# Tuning a minibinder against RlpA

The target is RlpA, a probable bacterial endolytic peptidoglycan transglycosylase; the sequence used here may be just one domain of it. The binding site consists mostly of loops, with aromatic side chains set among many lysines and arginines.

Target sequence: MMKLFIITTVTLVAAWWACGKSVAYGQDLSVSSTGIASYYSDKFHGRKTANGERYNRHAFTAAHRKLRFGTHVIVTNLRNNRKVKVRINDRGPYVRRRVIDLSYAAARKIGLITKGIGKVRVDIVE

Starting minibinder, 84 residues: EDKYVKETKKEFKRFMKRFRKELKKQKKKLDEVNLREFMIEFRELFKKKYGGKMDEDLDIQLTKMLEEFVKKLDDDDDDDEDDD

The two are predicted to dock like this:
Amino acid sequence: MMKLFIITTVTLVAAWWACGKSVAYGQDLSVSSTGIASYYSDKFHGRKTANGERYNRHAFTAAHRKLRFGTHVIVTNLRNNRKVKVRINDRGPYVRRRVIDLSYAAARKIGLITKGIGKVRVDIVE
Amino acid sequence: EDKYVKETKKEFKRFMKRFRKELKKQKKKLDEVNLREFMIEFRELFKKKYGGKMDEDLDIQLTKMLEEFVKKLDDDDDDDEDDD
Repeated sequence: MMKLFIITTVTLVAAWWACGKSVAYGQDLSVSSTGIASYYSDKFHGRKTANGERYNRHAFTAAHRKLRFGTHVIVTNLRNNRKVKVRINDRGPYVRRRVIDLSYAAARKIGLITKGIGKVRVDIVE
Repeated sequence: EDKYVKETKKEFKRFMKRFRKELKKQKKKLDEVNLREFMIEFRELFKKKYGGKMDEDLDIQLTKMLEEFVKKLDDDDDDDEDDD
């Protein structure tokens, strides 16, 4: 009986901390941003992403530093106004001035492959 | 701040410093390919040590630390570890 109470008390405290942190990050869902996009090197095909999936160059996915995994965004190439919807499943990019790394398929759809980088707008779909 | 979060951040700092030294030794650039490799390796070390993947909040914090580390290196030379 005493062991059961101790376990229950510890669980409630941990859940409280995790819940509070998650709510704070969820409140940034309406942010539209601009910056430089690029796309993954092919060497990463099949490698694990930060959310535990494997990067698939044919899927419409992306890496972002702060957006929660599973968030969908529309990425607009500001040079040609082409758009693609992608799901966030990874972290990064880590170099300055870049806001998003696209899968190869997503980058191809918005005409980013030839130049390798480009200025985009990122809009959250929700 | 939780003790395991503080310990993980301390190990991450050591891992970043060794990574920087190794890139210099191999004359490799601090580019996105090498930075992504670094993070994949650290996440595997974390999984090995703690038996699961890091929570999303900690991963965001480490991502911010790496971004700031890269920014510092672009602006200034890498400092030696303080051994005093």

The binder's second helix lies against target Y40, F44 and Y94 and reaches two target aspartates, D90 and D101. Its third helix also meets target Y94 and faces target R65, R68, R91 and R96.

All structures and binding effects here are computed from modelled interfaces rather than measured. Each variant is built on the best design so far, called the working design, and compared with it.

## D2Y, M39F and I40E

Binder D2, in a loop, has no lasting target contact. In helix 2, M39 rests on target Y94, and I40 on target F44 and R47.

This variant of the working design is predicted to be a far weaker binder. No reliable bound arrangement emerges. Phenylalanine may crowd target Y94, or glutamate may suit the ring of target F44 poorly, but the effects cannot be separated.

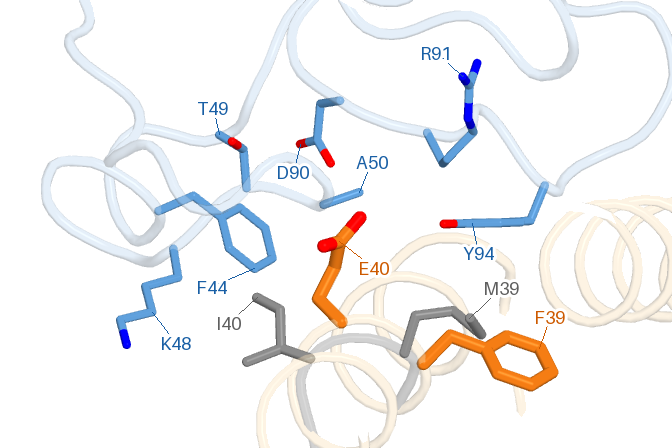
I40E and M39F laid onto the earlier pose near target F44 and Y94, with old side chains gray, new ones orange and target residues blue. In every panel, a dashed line is a polar contact in that particular model; the text follows the consensus of the predictions, so the two can differ.

## D2P, E56K and V70W

Alongside the noncontacting D2, two helix 3 residues change. Binder E56 forms salt bridges with target R68 and R91 and hydrogen-bonds to the backbone of target F69. Binder V70 grazes target Y94 and V95.

The predicted verdict on binding: much worsened. The binder cannot be placed with confidence. A lysine between two arginines is plausibly repelled, although the bulky tryptophan could also interfere.

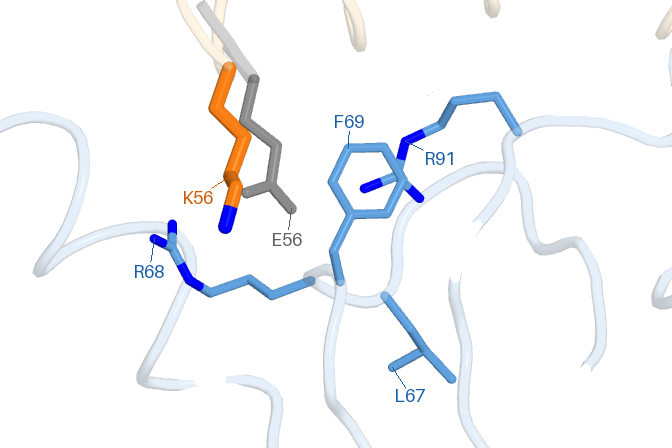
E56K laid onto the earlier pose, with target R68, F69 and R91.

## E32I, M39R and D75R

Binder E32, in helix 2, lies against target P93 and Y94 and hydrogen-bonds to the backbone of target Y94 and V95, close to the like-charged target D101. Binder M39 touches target Y94, and D75 in helix 3 pairs with target R96.

With these mutations, modelled binding appears greatly diminished. There is no dependable pose to inspect. Isoleucine cannot make side-chain hydrogen bonds, and two added arginines probably suit this basic site badly.

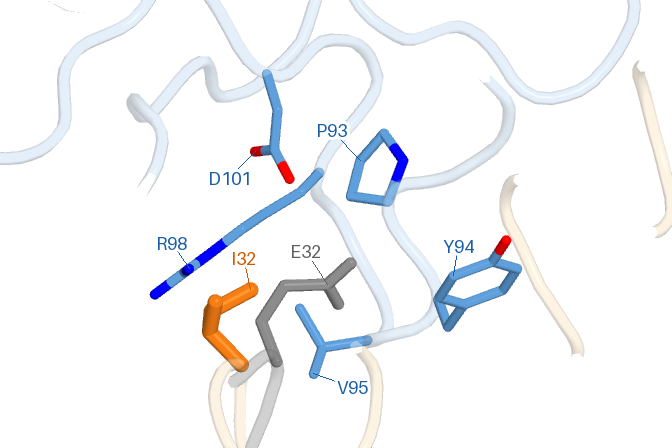
E32I laid onto the earlier pose, with target P93, Y94, V95 and D101.

## D2E and E32M

Binder D2 again has no contact to lose, while E32 holds the target backbone at Y94 and V95.

Given this pair, predicted binding drops sharply, and no trustworthy pose is found. Since D2E is conservative, the likelier cause is the loss of a polar group at position 32.

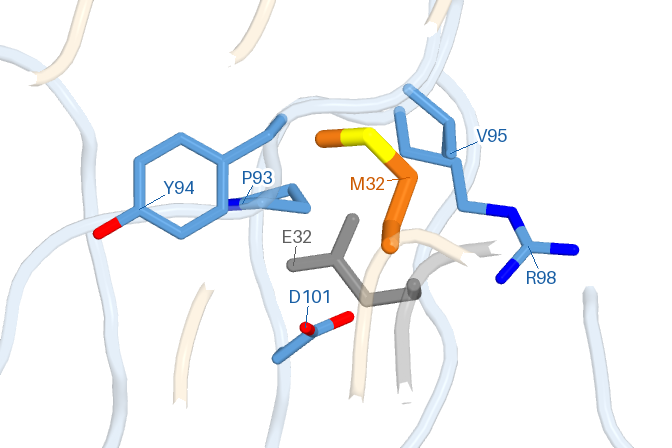
E32M laid onto the earlier pose, with target P93, Y94, V95 and D101.

## E32K and D75N

Binder E32 sits near the negative charge of target D101, and binder D75 forms a salt bridge with target R96.

In the model, this variant seems to bind far less strongly than the working design, and its placement is uncertain. Lysine could in principle pair with target D101, but it may fit poorly beside the backbone, or removing the charge at position 75 may outweigh any gain.

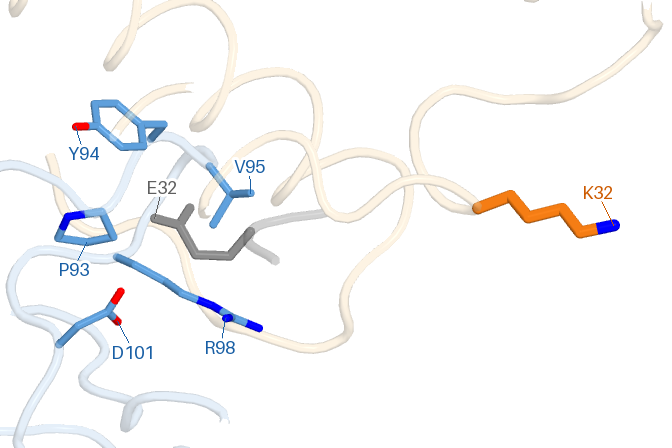
E32K laid onto the earlier pose, with target Y94, V95, R98 and D101.

## E56V, D57Q and D74H

Three acidic residues of helix 3 change. E56 bridges target R68 and R91, D74 pairs with target R96, and D57 has no regular partner.

Set against the working design, this variant is a much weaker predicted binder. V56 only brushes target R91, Q57 and H74 hold nothing steadily, and binder I60 loses its packing on target R91. The lost salt bridges are a likely explanation.

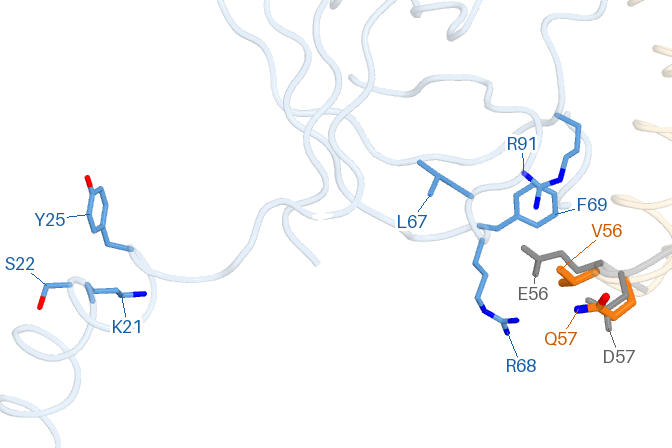
E56V and D57Q with target R68, F69 and R91.

## R36V and E67G

Binder R36, in helix 2, lies against target Y40 and F44, forms salt bridges with target D90 and D101, and hydrogen-bonds to the backbone of target R91. In helix 3, E67 pairs with target R65.

This version of the working design is computed to be a far weaker binder. V36 touches target F44 and Y94 but keeps none of the polar bonds. G67 skims target Y94, and binder T63 gains contact with target R91. Losing the arginine's network probably matters, and glycine may also loosen the helix.

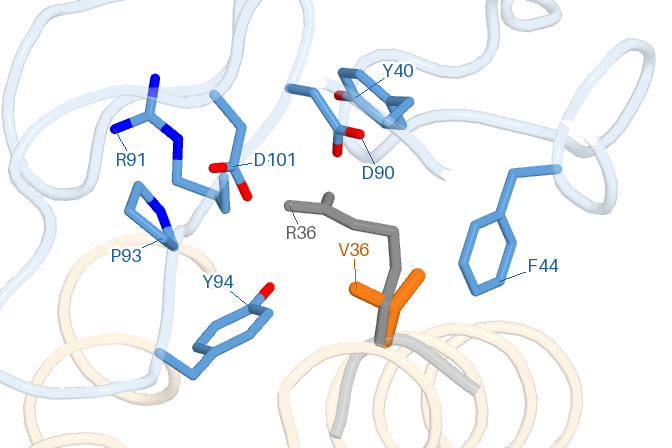
R36V with target Y40, F44, D90, Y94 and D101.

## D2S and E32N

Binder D2 has no stable partner, and E32 bonds to the target backbone while sitting close to target D101.

The computed verdict on binding: improved. N32 packs against target P93 and V95, keeps the backbone bond to target Y94, and now hydrogen-bonds to target D101. Binder R36 also gains contact with target Y94. The neutral amide seems to turn a repulsion into a bond while remaining compact and polar, a combination that isoleucine, methionine and lysine lack. S2 makes no steady contact, so E32N is the likelier contributor, though it is not tested alone. Both mutations enter the working design.

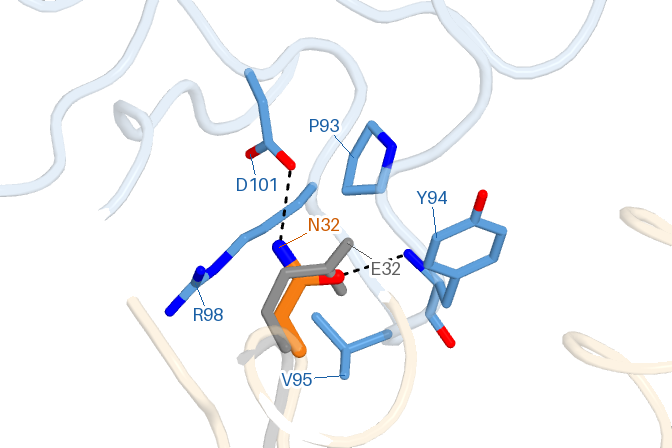
E32N with target P93, Y94, V95 and D101.

## D74L and D82E

Binder D74 forms a salt bridge with target R96, while D82, in the tail loop, has no lasting contact.

In their presence, predicted binding appears strongly diminished. Neither new residue engages the target, the binder shifts, and its R36 loses contact with target Y94. The aspartate at position 74 may have helped orient helix 3.

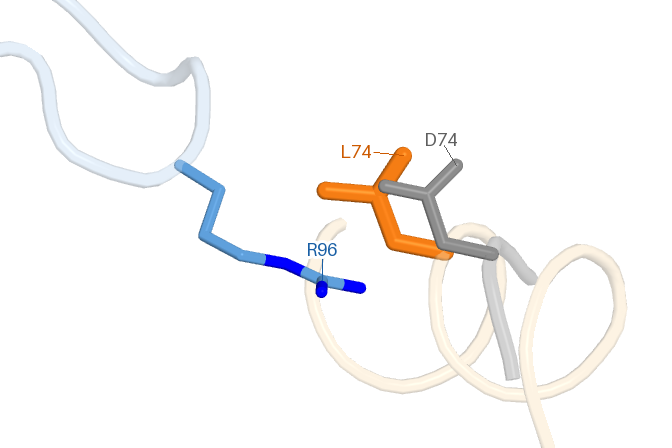
D74L with target R96.

## K64E, E67A and E68D

Of these helix 3 residues, only E67 holds the target, through packing and a salt bridge with target R65.

Given these mutations, predicted binding rises. E64 lies against target K66, A67 lightly touches target R65 and Y94, and binder T63 gains contact with target R91. Replacing a positive charge with a negative one near target K66 may help, although no salt bridge appears and no single mutation can be credited. The old bridge to target R65 seems dispensable here. All three mutations are carried forward.

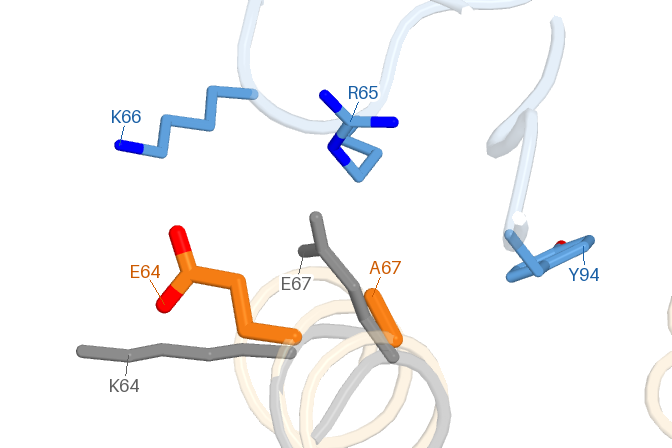
E67A and K64E with target R65, K66 and Y94.

## D59Y, A67I and V70L

These helix 3 residues make only glancing contacts: D59 with target A50 and R91, A67 with target R65 and Y94, and V70 with target Y94.

The variant seems, by prediction, to bind much less strongly than the working design. Y59 packs against target A50 and R91 and hydrogen-bonds to target Y94, I67 meets target R65, and binder R43 bonds to the backbone of target K48. However, binder E56, I60 and T63 lose their packing on target R68, R91 and R65, respectively. The larger side chains may gain their contacts by displacing their neighbours.

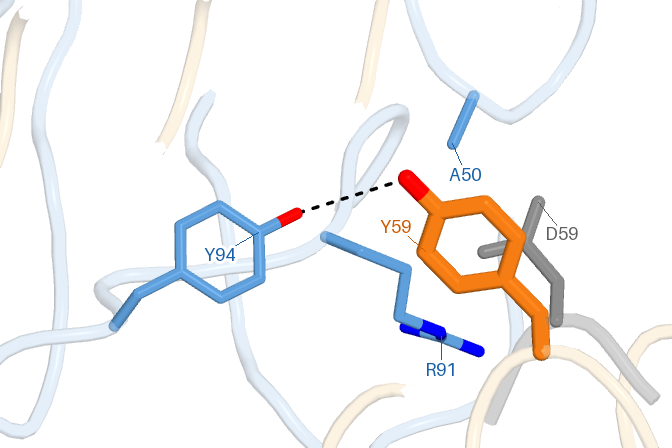
D59Y with target A50, R91 and Y94.

## Y4E and I40M

Binder Y4, in helix 1, has no regular target contact, and I40 rests on target F44 and R47.

Set against the working design, this variant is a roughly equivalent binder in the model and is not kept. M40 covers the same two residues, and E4 stays unengaged. Position 40 apparently accepts another hydrophobic side chain of similar size.

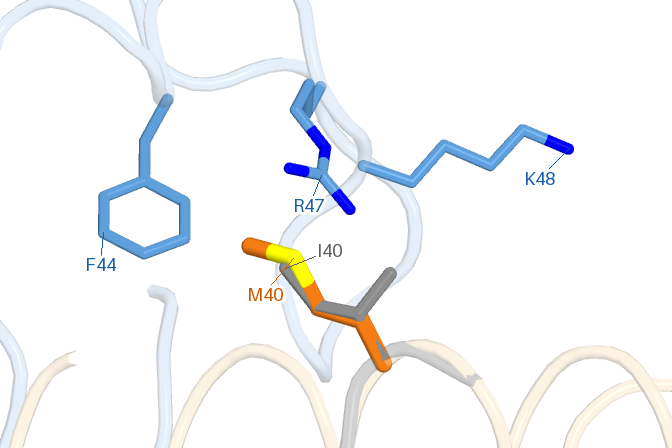
I40M with target F44, R47 and K48, the old binder laid onto the new pose.

## R36F and A67L

Binder R36 touches target Y40, F44 and Y94 and makes polar bonds to target Y40, D90, R91 and D101. Binder A67 grazes target R65 and Y94.

This variant of the working design is predicted to be a weaker binder. F36 packs against target Y40, F44, G92 and Y94, L67 meets target R65, Y94 and V95, and binder R43 gains a hydrogen bond to target Y94. These additions probably cannot repay the loss of the arginine's salt bridges and hydrogen bonds.

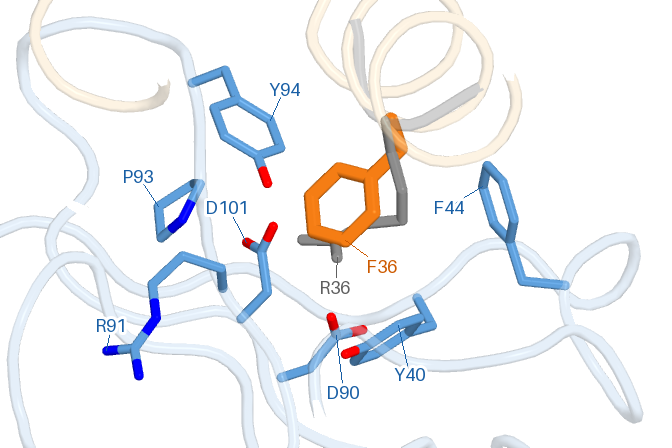
R36F with target Y40, F44, D90, Y94 and D101.

## L35D, E37I and D59W

In helix 2, L35 leans on target Y94, and E37 forms salt bridges with target K43 and R47. Binder D59 just reaches target A50 and R91.

The modelled verdict on binding: greatly worsened. With no convincing pose, the cause stays open. A charge against an aromatic ring, lost salt bridges and added bulk are all candidates.

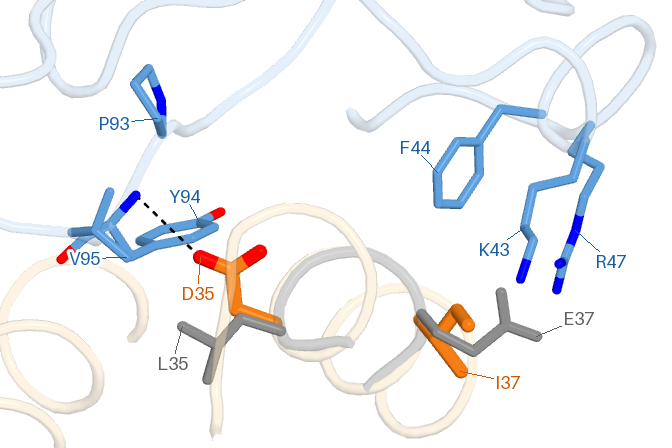
L35D and E37I with target K43, F44, R47 and Y94.

## L35M, E44Q and I60Q

Binder L35 rests on target Y94, E44 in helix 2 brushes target K48, and I60 in helix 3 lies against target R91.

With these mutations present, predicted binding appears essentially unaffected, so the working design stands. M35 keeps the contact with target Y94, Q44 has no steady partner, and Q60 moves to target K66. Binder E64 gains a backbone hydrogen bond with target R96, while binder D57 loses a salt bridge it had acquired with target R68. Gains and losses may cancel.

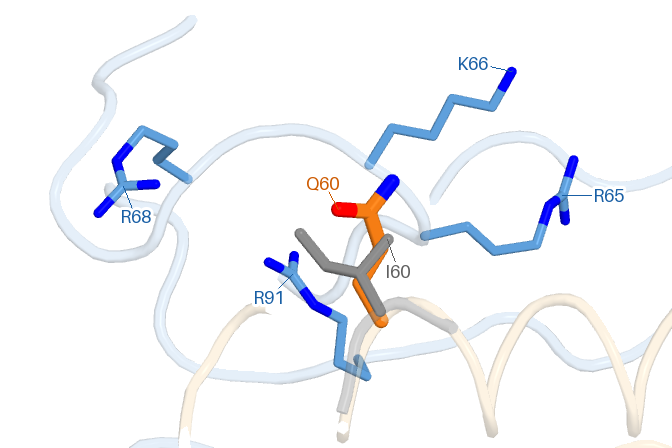
I60Q with target R65, K66, R68 and R91.

## D31E and D59Q

Binder D31, in a loop, skims target V95, and D59 has slight contact with target A50 and R91.

Given this pair, computed binding stays about level, and neither mutation is kept. Q59 packs against target A50 and F69 and bonds to the A50 backbone. E31 has no lasting contact, and binder N32 and T63 lose their packing on target V95 and R91, respectively. Flexible glutamine may fit position 59 more easily than an aromatic ring does.

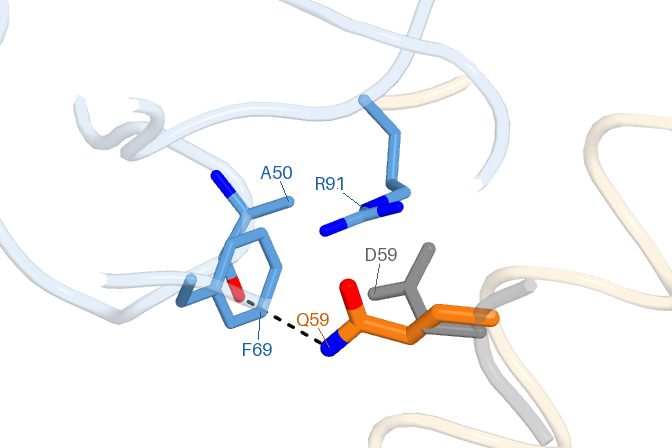
D59Q with target A50, F69 and R91.

## R43Y and D74F

Binder R43, in helix 2, lies against target A50. In the current working design, D74 no longer has a steady target contact.

In the model, this variant seems to bind far less strongly than the working design, and no reliable pose emerges. Tyrosine may fit poorly beside target A50. Removing an acid near the basic site may also hurt, though direct contacts do not explain a cost at position 74.

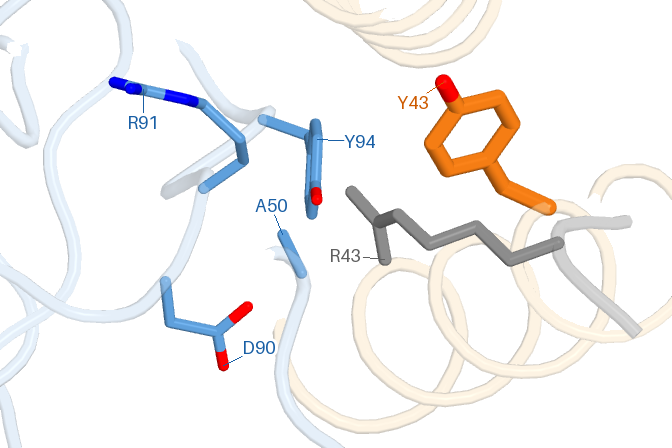
R43Y laid onto the earlier pose, with target A50, D90, R91 and Y94.

## The resulting design

The best design carries D2S, E32N, K64E, E67A and E68D. It is predicted to bind better than the starting design, and its interface is modelled with confidence.

Final sequence: ESKYVKETKKEFKRFMKRFRKELKKQKKKLDNVNLREFMIEFRELFKKKYGGKMDEDLDIQLTEMLADFVKKLDDDDDDDEDDD

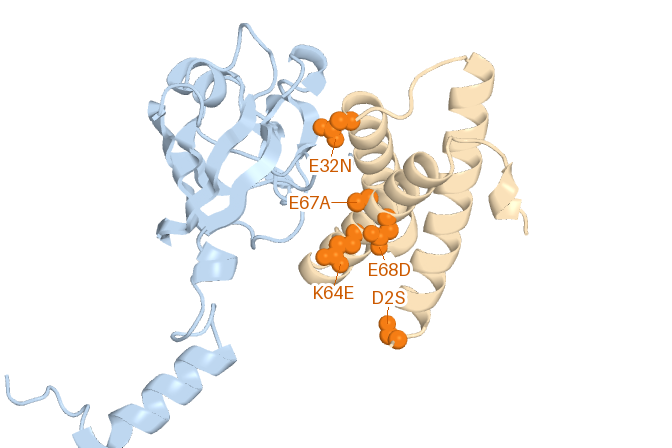
The whole final complex, with the target pale blue, the binder pale orange and side chains that differ from the start as orange spheres.

## What RlpA wants from a binder

Every variant combines mutations, so preferences at single positions are inferences.

On helix 2, the predictions favor asparagine at 32, bonding to target D101 and the Y94 backbone, and arginine at 36, pairing with target D90 and D101. Around these they favor moderately sized hydrophobic side chains: leucine or methionine at 35 and methionine at 39 against target Y94, and isoleucine or methionine at 40 against target F44. Binder E37 retains salt bridges to target K43 and R47, and binder R43 covers target A50.

On helix 3, the predictions favor acids facing the basic surface: binder E56 and D57 by target R91 and R68, E64 by target K66, and D75 by target R96. Binder T63 and L66 add packing on target Y94, and alanine suffices at 67.

The predictions argue against hydrophobic or charged residues at 32, charges at 35, 39 or 40, aromatic bulk at 59, and replacing binder R36, E56, D74 or D75. Extra packing brings no predicted gain in these variants when it comes at the expense of existing contacts.